Changing a minibinder against a TIGR00725 family protein

The surface that this 91-residue minibinder covers on its target, a TIGR00725 family protein, is largely hydrophobic. Strands, helices and loops present valine, isoleucine, methionine and phenylalanine side chains, with polar and charged groups among them.

Target sequence: MGDGTRNTGKQVAVIGGSHAGEQDLIHAERVGVLLAHKGIVLLSGGRGGVMEASCRGASNAGGMVVGIVPGSEGNSYLSAIVKTRMDHARNVILVGSADAVIAIGGEYGTLSEIAFALKSGIPVYGISTWDIPGVIPCENPDEAVHRAIIDP

Starting binder sequence: MTEKKPYEEMTPEEQEAFKRIKQQHKELYRELLNSGLSVDNPMRNVLKGALKTVIDLTEEELAEYLTYDELKGLLETGREPLRELKAAAAQ

Modelled complex:
């Protein structure tokens, strides 16, 4: 692990669509790498798209990746799986467990996760996502991760 | 209770069951905090966050997001990882 970083006890949820454009996937993977380098646990819904790309980035960089999955299985990059069996309801557990949320692109599922985070007072840093009050817009992964670490 | 309904629409018996299952999550949370597991342990911290999410919502809010059966499932899911973490730490 890079600069002597170890698991800091901080957890960041990375959310976004299961069907994402290439730029969102590139951003998601970069966010994963950056979180891993900082010793931050990546929390994921454990499915494809943004979720899988961020998990891949973090896993390949040696990070801890925990899936909070709707059923019993998730993508192949998860270090550990919390099997909720809660389909959409698992999003409450995913977001509520996070110290911060990084939202990348996304559709209505992402919007509902953002809304719950904002209701719960959990900061949301967005890259190319919903432009609503409370979401902190970031231009790129480096900004989003930096702010998620510094600003919480 | 396999369907979501507003807490205020539950019978007194259903409300009491909901309060009991929430209290069981609180008890598991305390067990986790008293487990001796390192505060840097990633799975300990994820489990802590999941349990705290349930505890910090009011019954009214909780009923909006989770059914009784989902809460029961989450409780069982939480107990198994804690047992495994404690067993690993004892070795």

All structures and binding outcomes here are computed, not measured. Each step makes one change to the incumbent, the best binder so far, and is judged against it.

Step 1. Q: After p.Leu66Phe, in the loop between binder helices 3 and 4, is the target bound more or less avidly? A: More avidly, the prediction suggests. Leucine touches only target Met86, whereas phenylalanine also reaches Ala89, Val92 and Ile93. Binder Thr53 and Leu57 gain contacts with target Ile93 and Phe116, respectively. The ring probably fills this hydrophobic patch more completely. The change is carried forward.

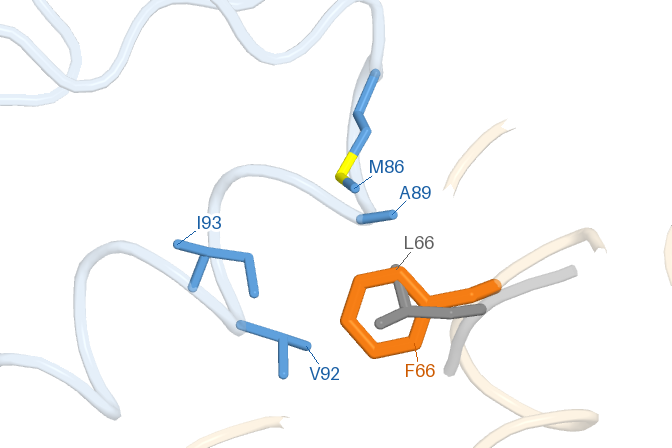
p.Leu66Phe, with the old side chain gray, the new one orange, and target Met86, Ala89, Val92 and Ile93 blue. These views use one predicted model apiece and draw its polar contacts as dashes; a bond that most other predictions lack is treated as absent in the text.

Step 2. Q: Might p.Tyr65Gln, in helix 3, be expected to make binding poorer? A: Yes, far poorer binding is expected. Tyrosine lies against target Val92 and Phe116, and with glutamine the binder cannot be placed reliably. A smaller, polar side chain presumably cannot replace the ring's broad contact with these nonpolar residues. The incumbent stays.

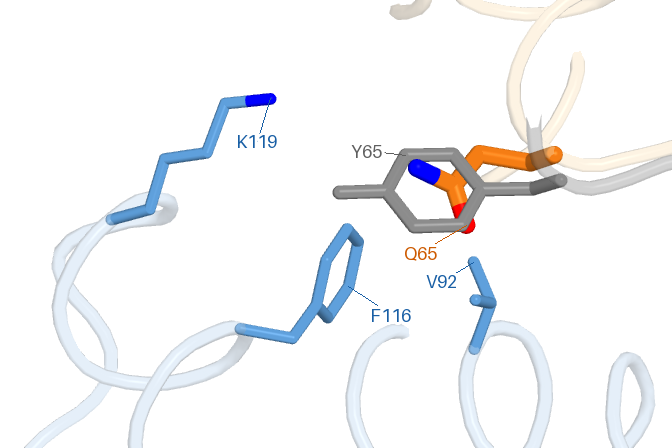
p.Tyr65Gln beside target Val92, Phe116 and Lys119.

Step 3. Q: Does p.Ala50His, in helix 2, improve binding, or is it a liability? A: It's a predicted liability. The backbone hydrogen bond to target Ser97 survives and histidine adds contact with target Ile93, but binder Leu57 loses target Phe116. The extra bulk may shift the binder where it sits close to the surface. Alanine is retained.

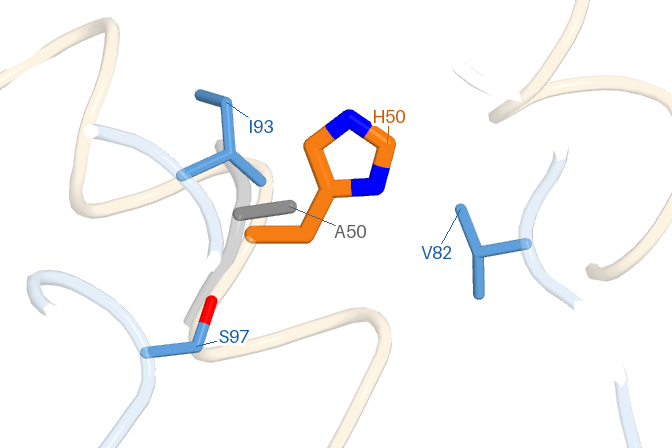
p.Ala50His with target Val82, Ile93 and Ser97.

Step 4. Q: Does p.Glu70Lys, in helix 4, favour binding or disfavour it? A: It strongly disfavours modelled binding. Glutamate rests against target Met86, while the lysine variant has no dependable bound arrangement. Reversing the charge could bring repulsion from neighbouring target Arg85, though that is an inference. Glutamate stays.

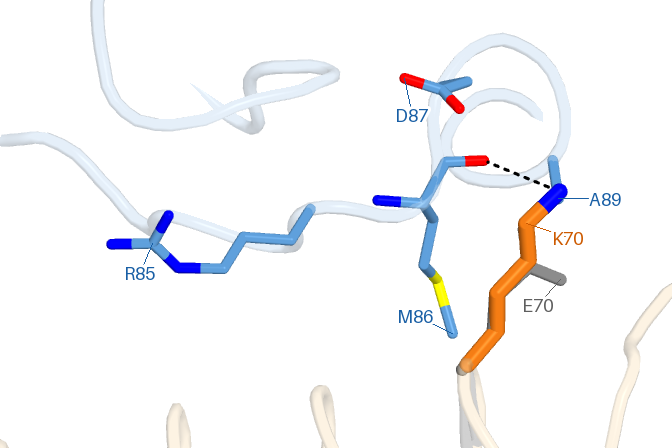
p.Glu70Lys near target Arg85, Met86, Asp87 and Ala89.

Step 5. Q: With p.Phe66Trp, in the loop after helix 3, is binding increased, decreased or unchanged? A: Greatly decreased, by prediction. Phenylalanine fits against target Met86, Ala89, Val92 and Ile93, but tryptophan yields no trustworthy complex. The patch seems to have room for more than leucine, yet too little for a double ring. Phenylalanine remains.

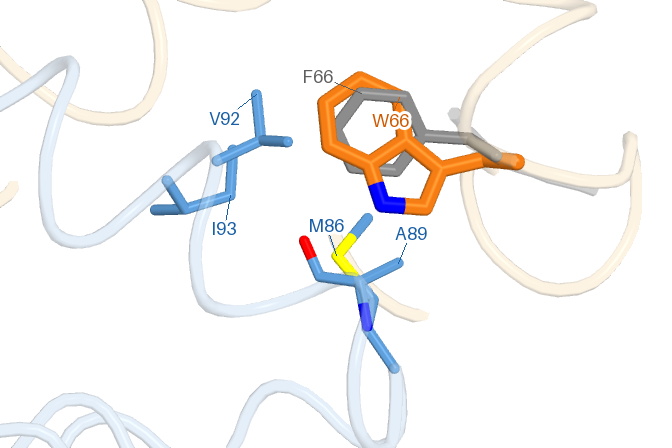
p.Phe66Trp with target Met86, Ala89, Val92 and Ile93.

Step 6. Q: Does p.Glu61Leu, in helix 3, cost anything in binding? A: Yes, a loss is predicted. Glutamate forms a salt bridge with target Lys119, which leucine only grazes. An uncharged side chain cannot pair with the lysine's positive charge, the likely reason for the loss. The incumbent stands.

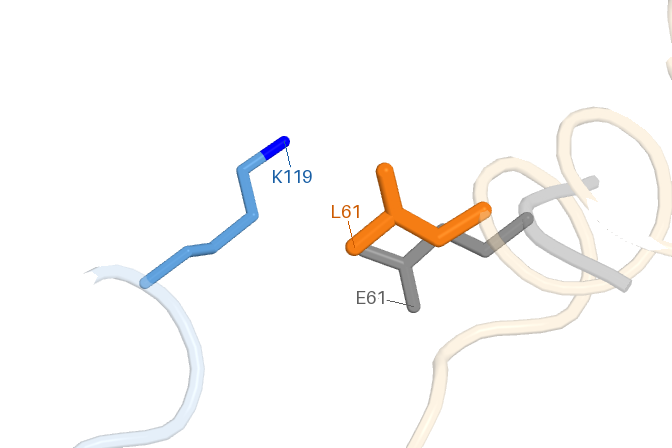
p.Glu61Leu beside target Lys119.

Step 7. Q: After p.Thr53Gln, in helix 2, does the binder bind more or less avidly? A: Much less avidly, as modelled. Threonine nestles against target Val92, Ile93 and Gly96 and hydrogen-bonds to the Gly96 backbone. With glutamine, the binder's placement becomes uncertain. Glycine allows a close approach, so glutamine is probably too long here, although it too can form hydrogen bonds. Threonine is kept.

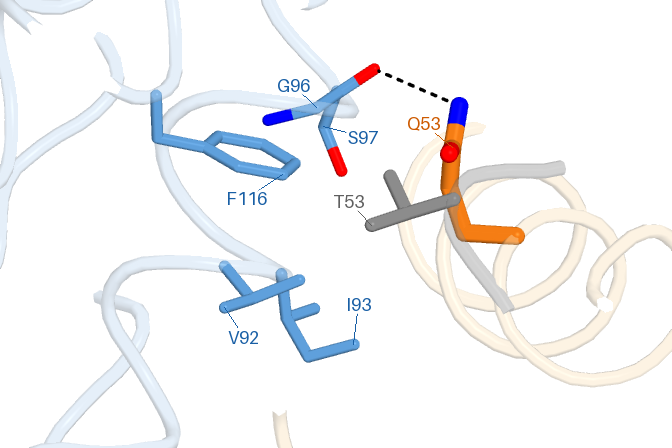
p.Thr53Gln with target Val92, Ile93, Gly96, Ser97 and Phe116.

Step 8. Q: Might p.Leu57Phe, in the loop after helix 2, be expected to weaken binding? A: Yes, poorer binding is expected. Both side chains meet target Phe116, but with phenylalanine, binder Thr53 loses target Val92 and Ile93, and binder Glu61 loses its salt bridge. Accommodating the ring apparently disturbs its neighbours. Leucine stays.

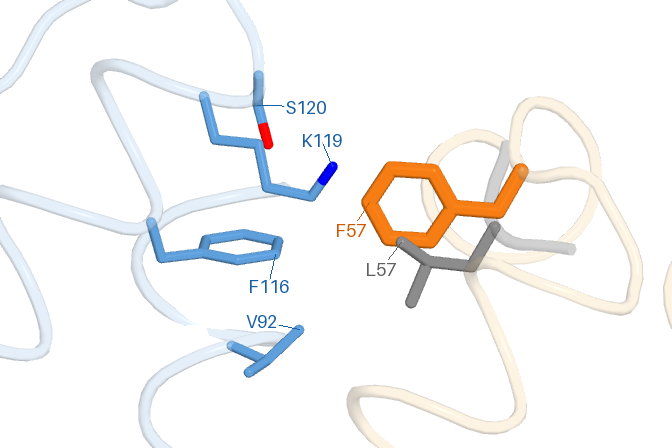
p.Leu57Phe near target Val92, Phe116, Lys119 and Ser120.

Step 9. Q: Is p.Pro42Ile, early in helix 2, an improvement or a liability? A: Neither; it is predicted to be about neutral. Isoleucine preserves proline's contacts with target Val41 and Met64 and adds Asn7. Either nonpolar side chain seems adequate for this stretch of strand, and the incumbent keeps proline.

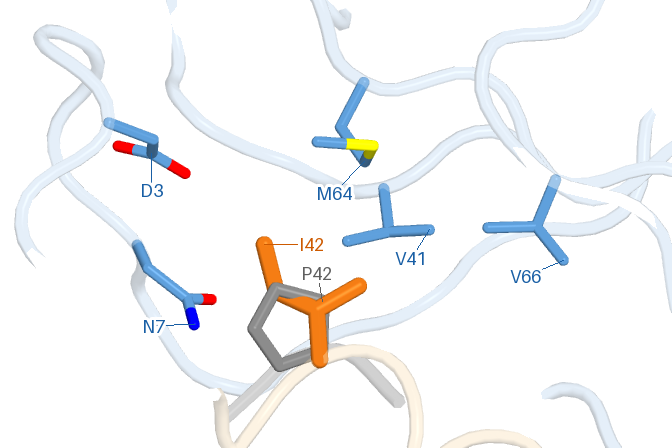
p.Pro42Ile with target Asn7, Val41, Met64 and Val66.

Step 10. Q: Does p.Leu74Phe, in helix 4, favour binding or disfavour it? A: It strongly favours computed binding. The incumbent's leucine touches only target Met86, while phenylalanine spans Thr84, Met86 and Ile93. Binder Val46 also gains target Leu43, and binder Thr77 gains target Arg85. The broad ring plausibly seats the binder better by bridging a target loop and helix. This variant becomes the incumbent.

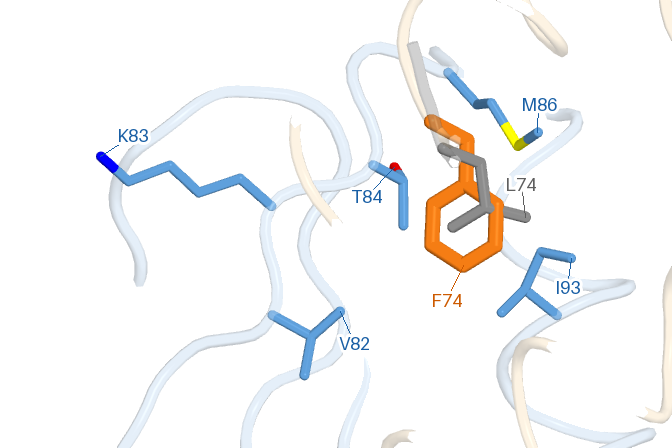
p.Leu74Phe with target Val82, Lys83, Thr84, Met86 and Ile93.

Step 11. Q: Does p.Glu70Trp, in helix 4, leave binding increased, decreased or unchanged? A: Predicted binding is sharply decreased. Tryptophan keeps target Met86 and adds Ala89, but binder Thr77 loses target Arg85. Binder Asp40 trades contact with target Thr8 for a backbone hydrogen bond to Asn7. As lysine also fares badly, glutamate's negative charge or smaller size may matter more than added hydrophobic contact. The change is dropped.

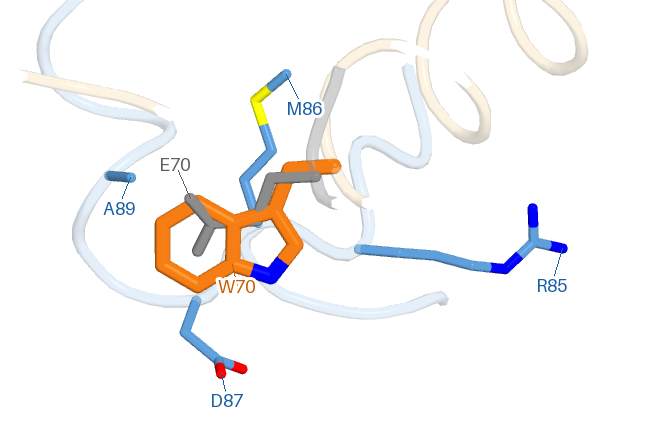
p.Glu70Trp near target Arg85, Met86, Asp87 and Ala89.

Step 12. Q: Does p.Met43Leu, in helix 2, cost any binding? A: No real cost; binding is expected to hold. Methionine lies on target Met64, Val66 and Ala80, whereas leucine only brushes Val66, Ala80 and Val82. Close packing here therefore seems to contribute little. Methionine remains.

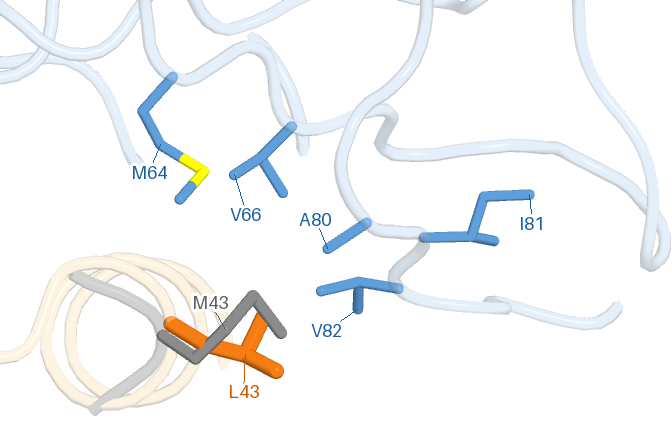
p.Met43Leu with target Met64, Val66, Ala80 and Val82.

Step 13. Q: After p.Asn45Ser, in helix 2, is binding more or less avid? A: Apparently neither; modelled binding looks much the same. Asparagine's backbone hydrogen-bonds to target Gln11, and serine also bonds to that residue, which may explain the tolerance. Binder Asp40 loses target Thr8 without evident penalty. The incumbent stays.

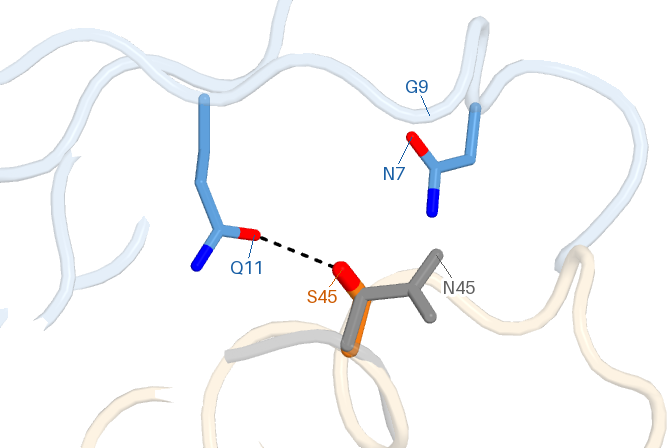
p.Asn45Ser beside target Asn7, Gly9 and Gln11.

Step 14. Q: Might p.Gly78Leu, in helix 4, be expected to make binding poorer? A: No; better binding is expected. Glycine makes no consistent target contact, and leucine just grazes target Val82. So light a touch hardly explains the gain, and leucine may also steady the helix, which glycine tends to loosen. The change is carried forward.

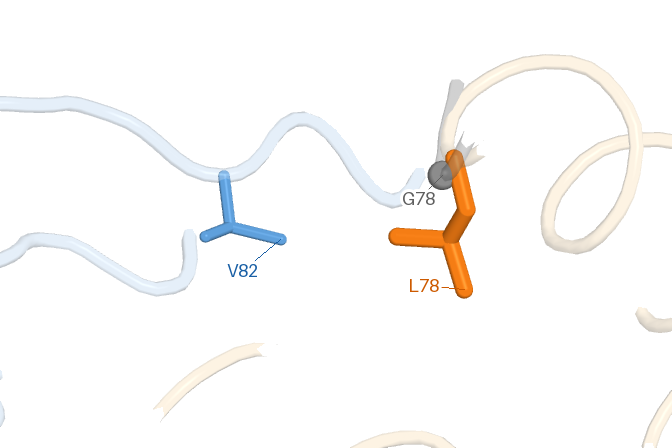
p.Gly78Leu beside target Val82.

Step 15. Q: Does p.Leu78Phe, at the same position, improve binding, or is it a liability? A: It's a liability in the prediction. Leucine's light touch on target Val82 disappears, and the ring finds no lasting partner. Leucine may suit both the space and the helix better than glycine or phenylalanine does, and it stays.

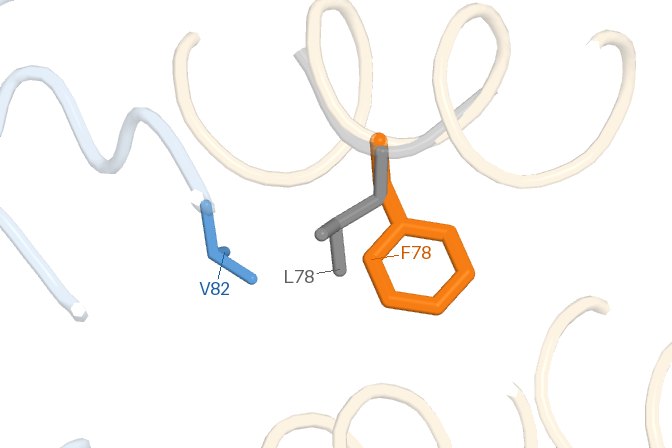
p.Leu78Phe beside target Val82.

Step 16. Q: Does p.Phe74Glu, in helix 4, favour binding or disfavour it? A: It disfavours predicted binding. Glutamate retains target Thr84 and Met86 but loses Ile93, while binder Pro42 gains target Val41. A charged group probably suits this largely nonpolar patch less well than a ring that spans it. Phenylalanine is retained.

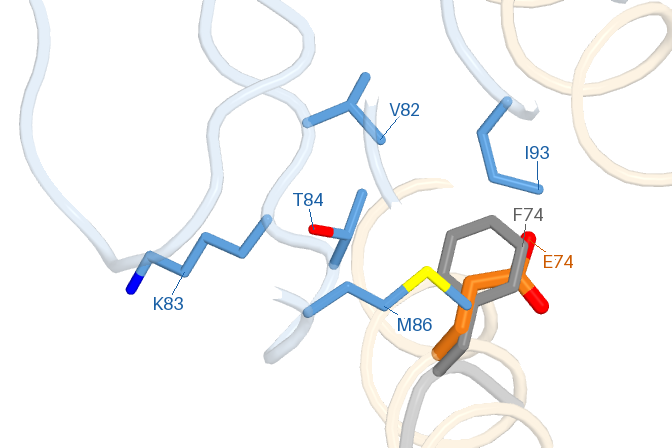
p.Phe74Glu with target Val82, Lys83, Thr84, Met86 and Ile93.

The best design overall is the incumbent from step 14, combining p.Leu66Phe, p.Leu74Phe and p.Gly78Leu. It is predicted to bind far better than the starting design, with a confidently modelled interface.

Final binder sequence: MTEKKPYEEMTPEEQEAFKRIKQQHKELYRELLNSGLSVDNPMRNVLKGALKTVIDLTEEELAEYFTYDELKGFLETLREPLRELKAAAAQ

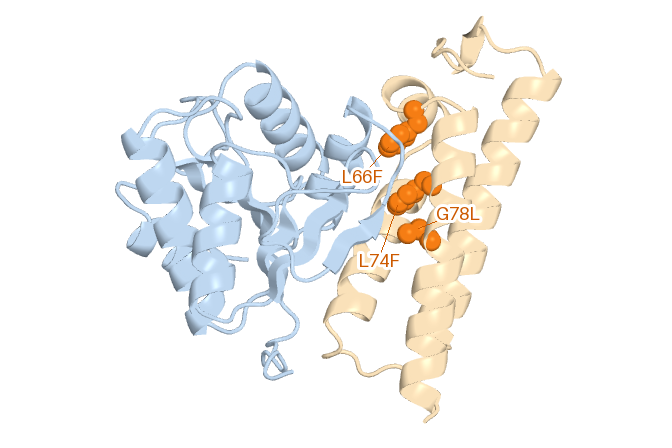
The whole final complex, with the target pale blue, the binder pale orange, and side chains that differ from the start as orange spheres.

For this target, the predictions favour aromatic rings of the appropriate size over the hydrophobic surface. Binder Phe66 and Phe74 cover the region around target Met86 and Ile93, while binder Tyr65, supported by Leu57, covers target Phe116. They also favour small binder residues, Ala50 and Thr53, against target Gly96 and Ser97. Elsewhere on the binder, they prefer glutamate at 61 to pair with target Lys119, glutamate at 70, and leucine at 78. Binder positions 42, 43 and 45 tolerate the replacements tried, each of which keeps its nonpolar or polar character.

The predictions argue against excess bulk at binder positions 50, 53, 57, 66 and 78, polar replacements for the rings at 65 and 74, and removal of either glutamate. A larger side chain can touch more of the target and still lower predicted binding, so each change needs judging by what happens across the whole interface.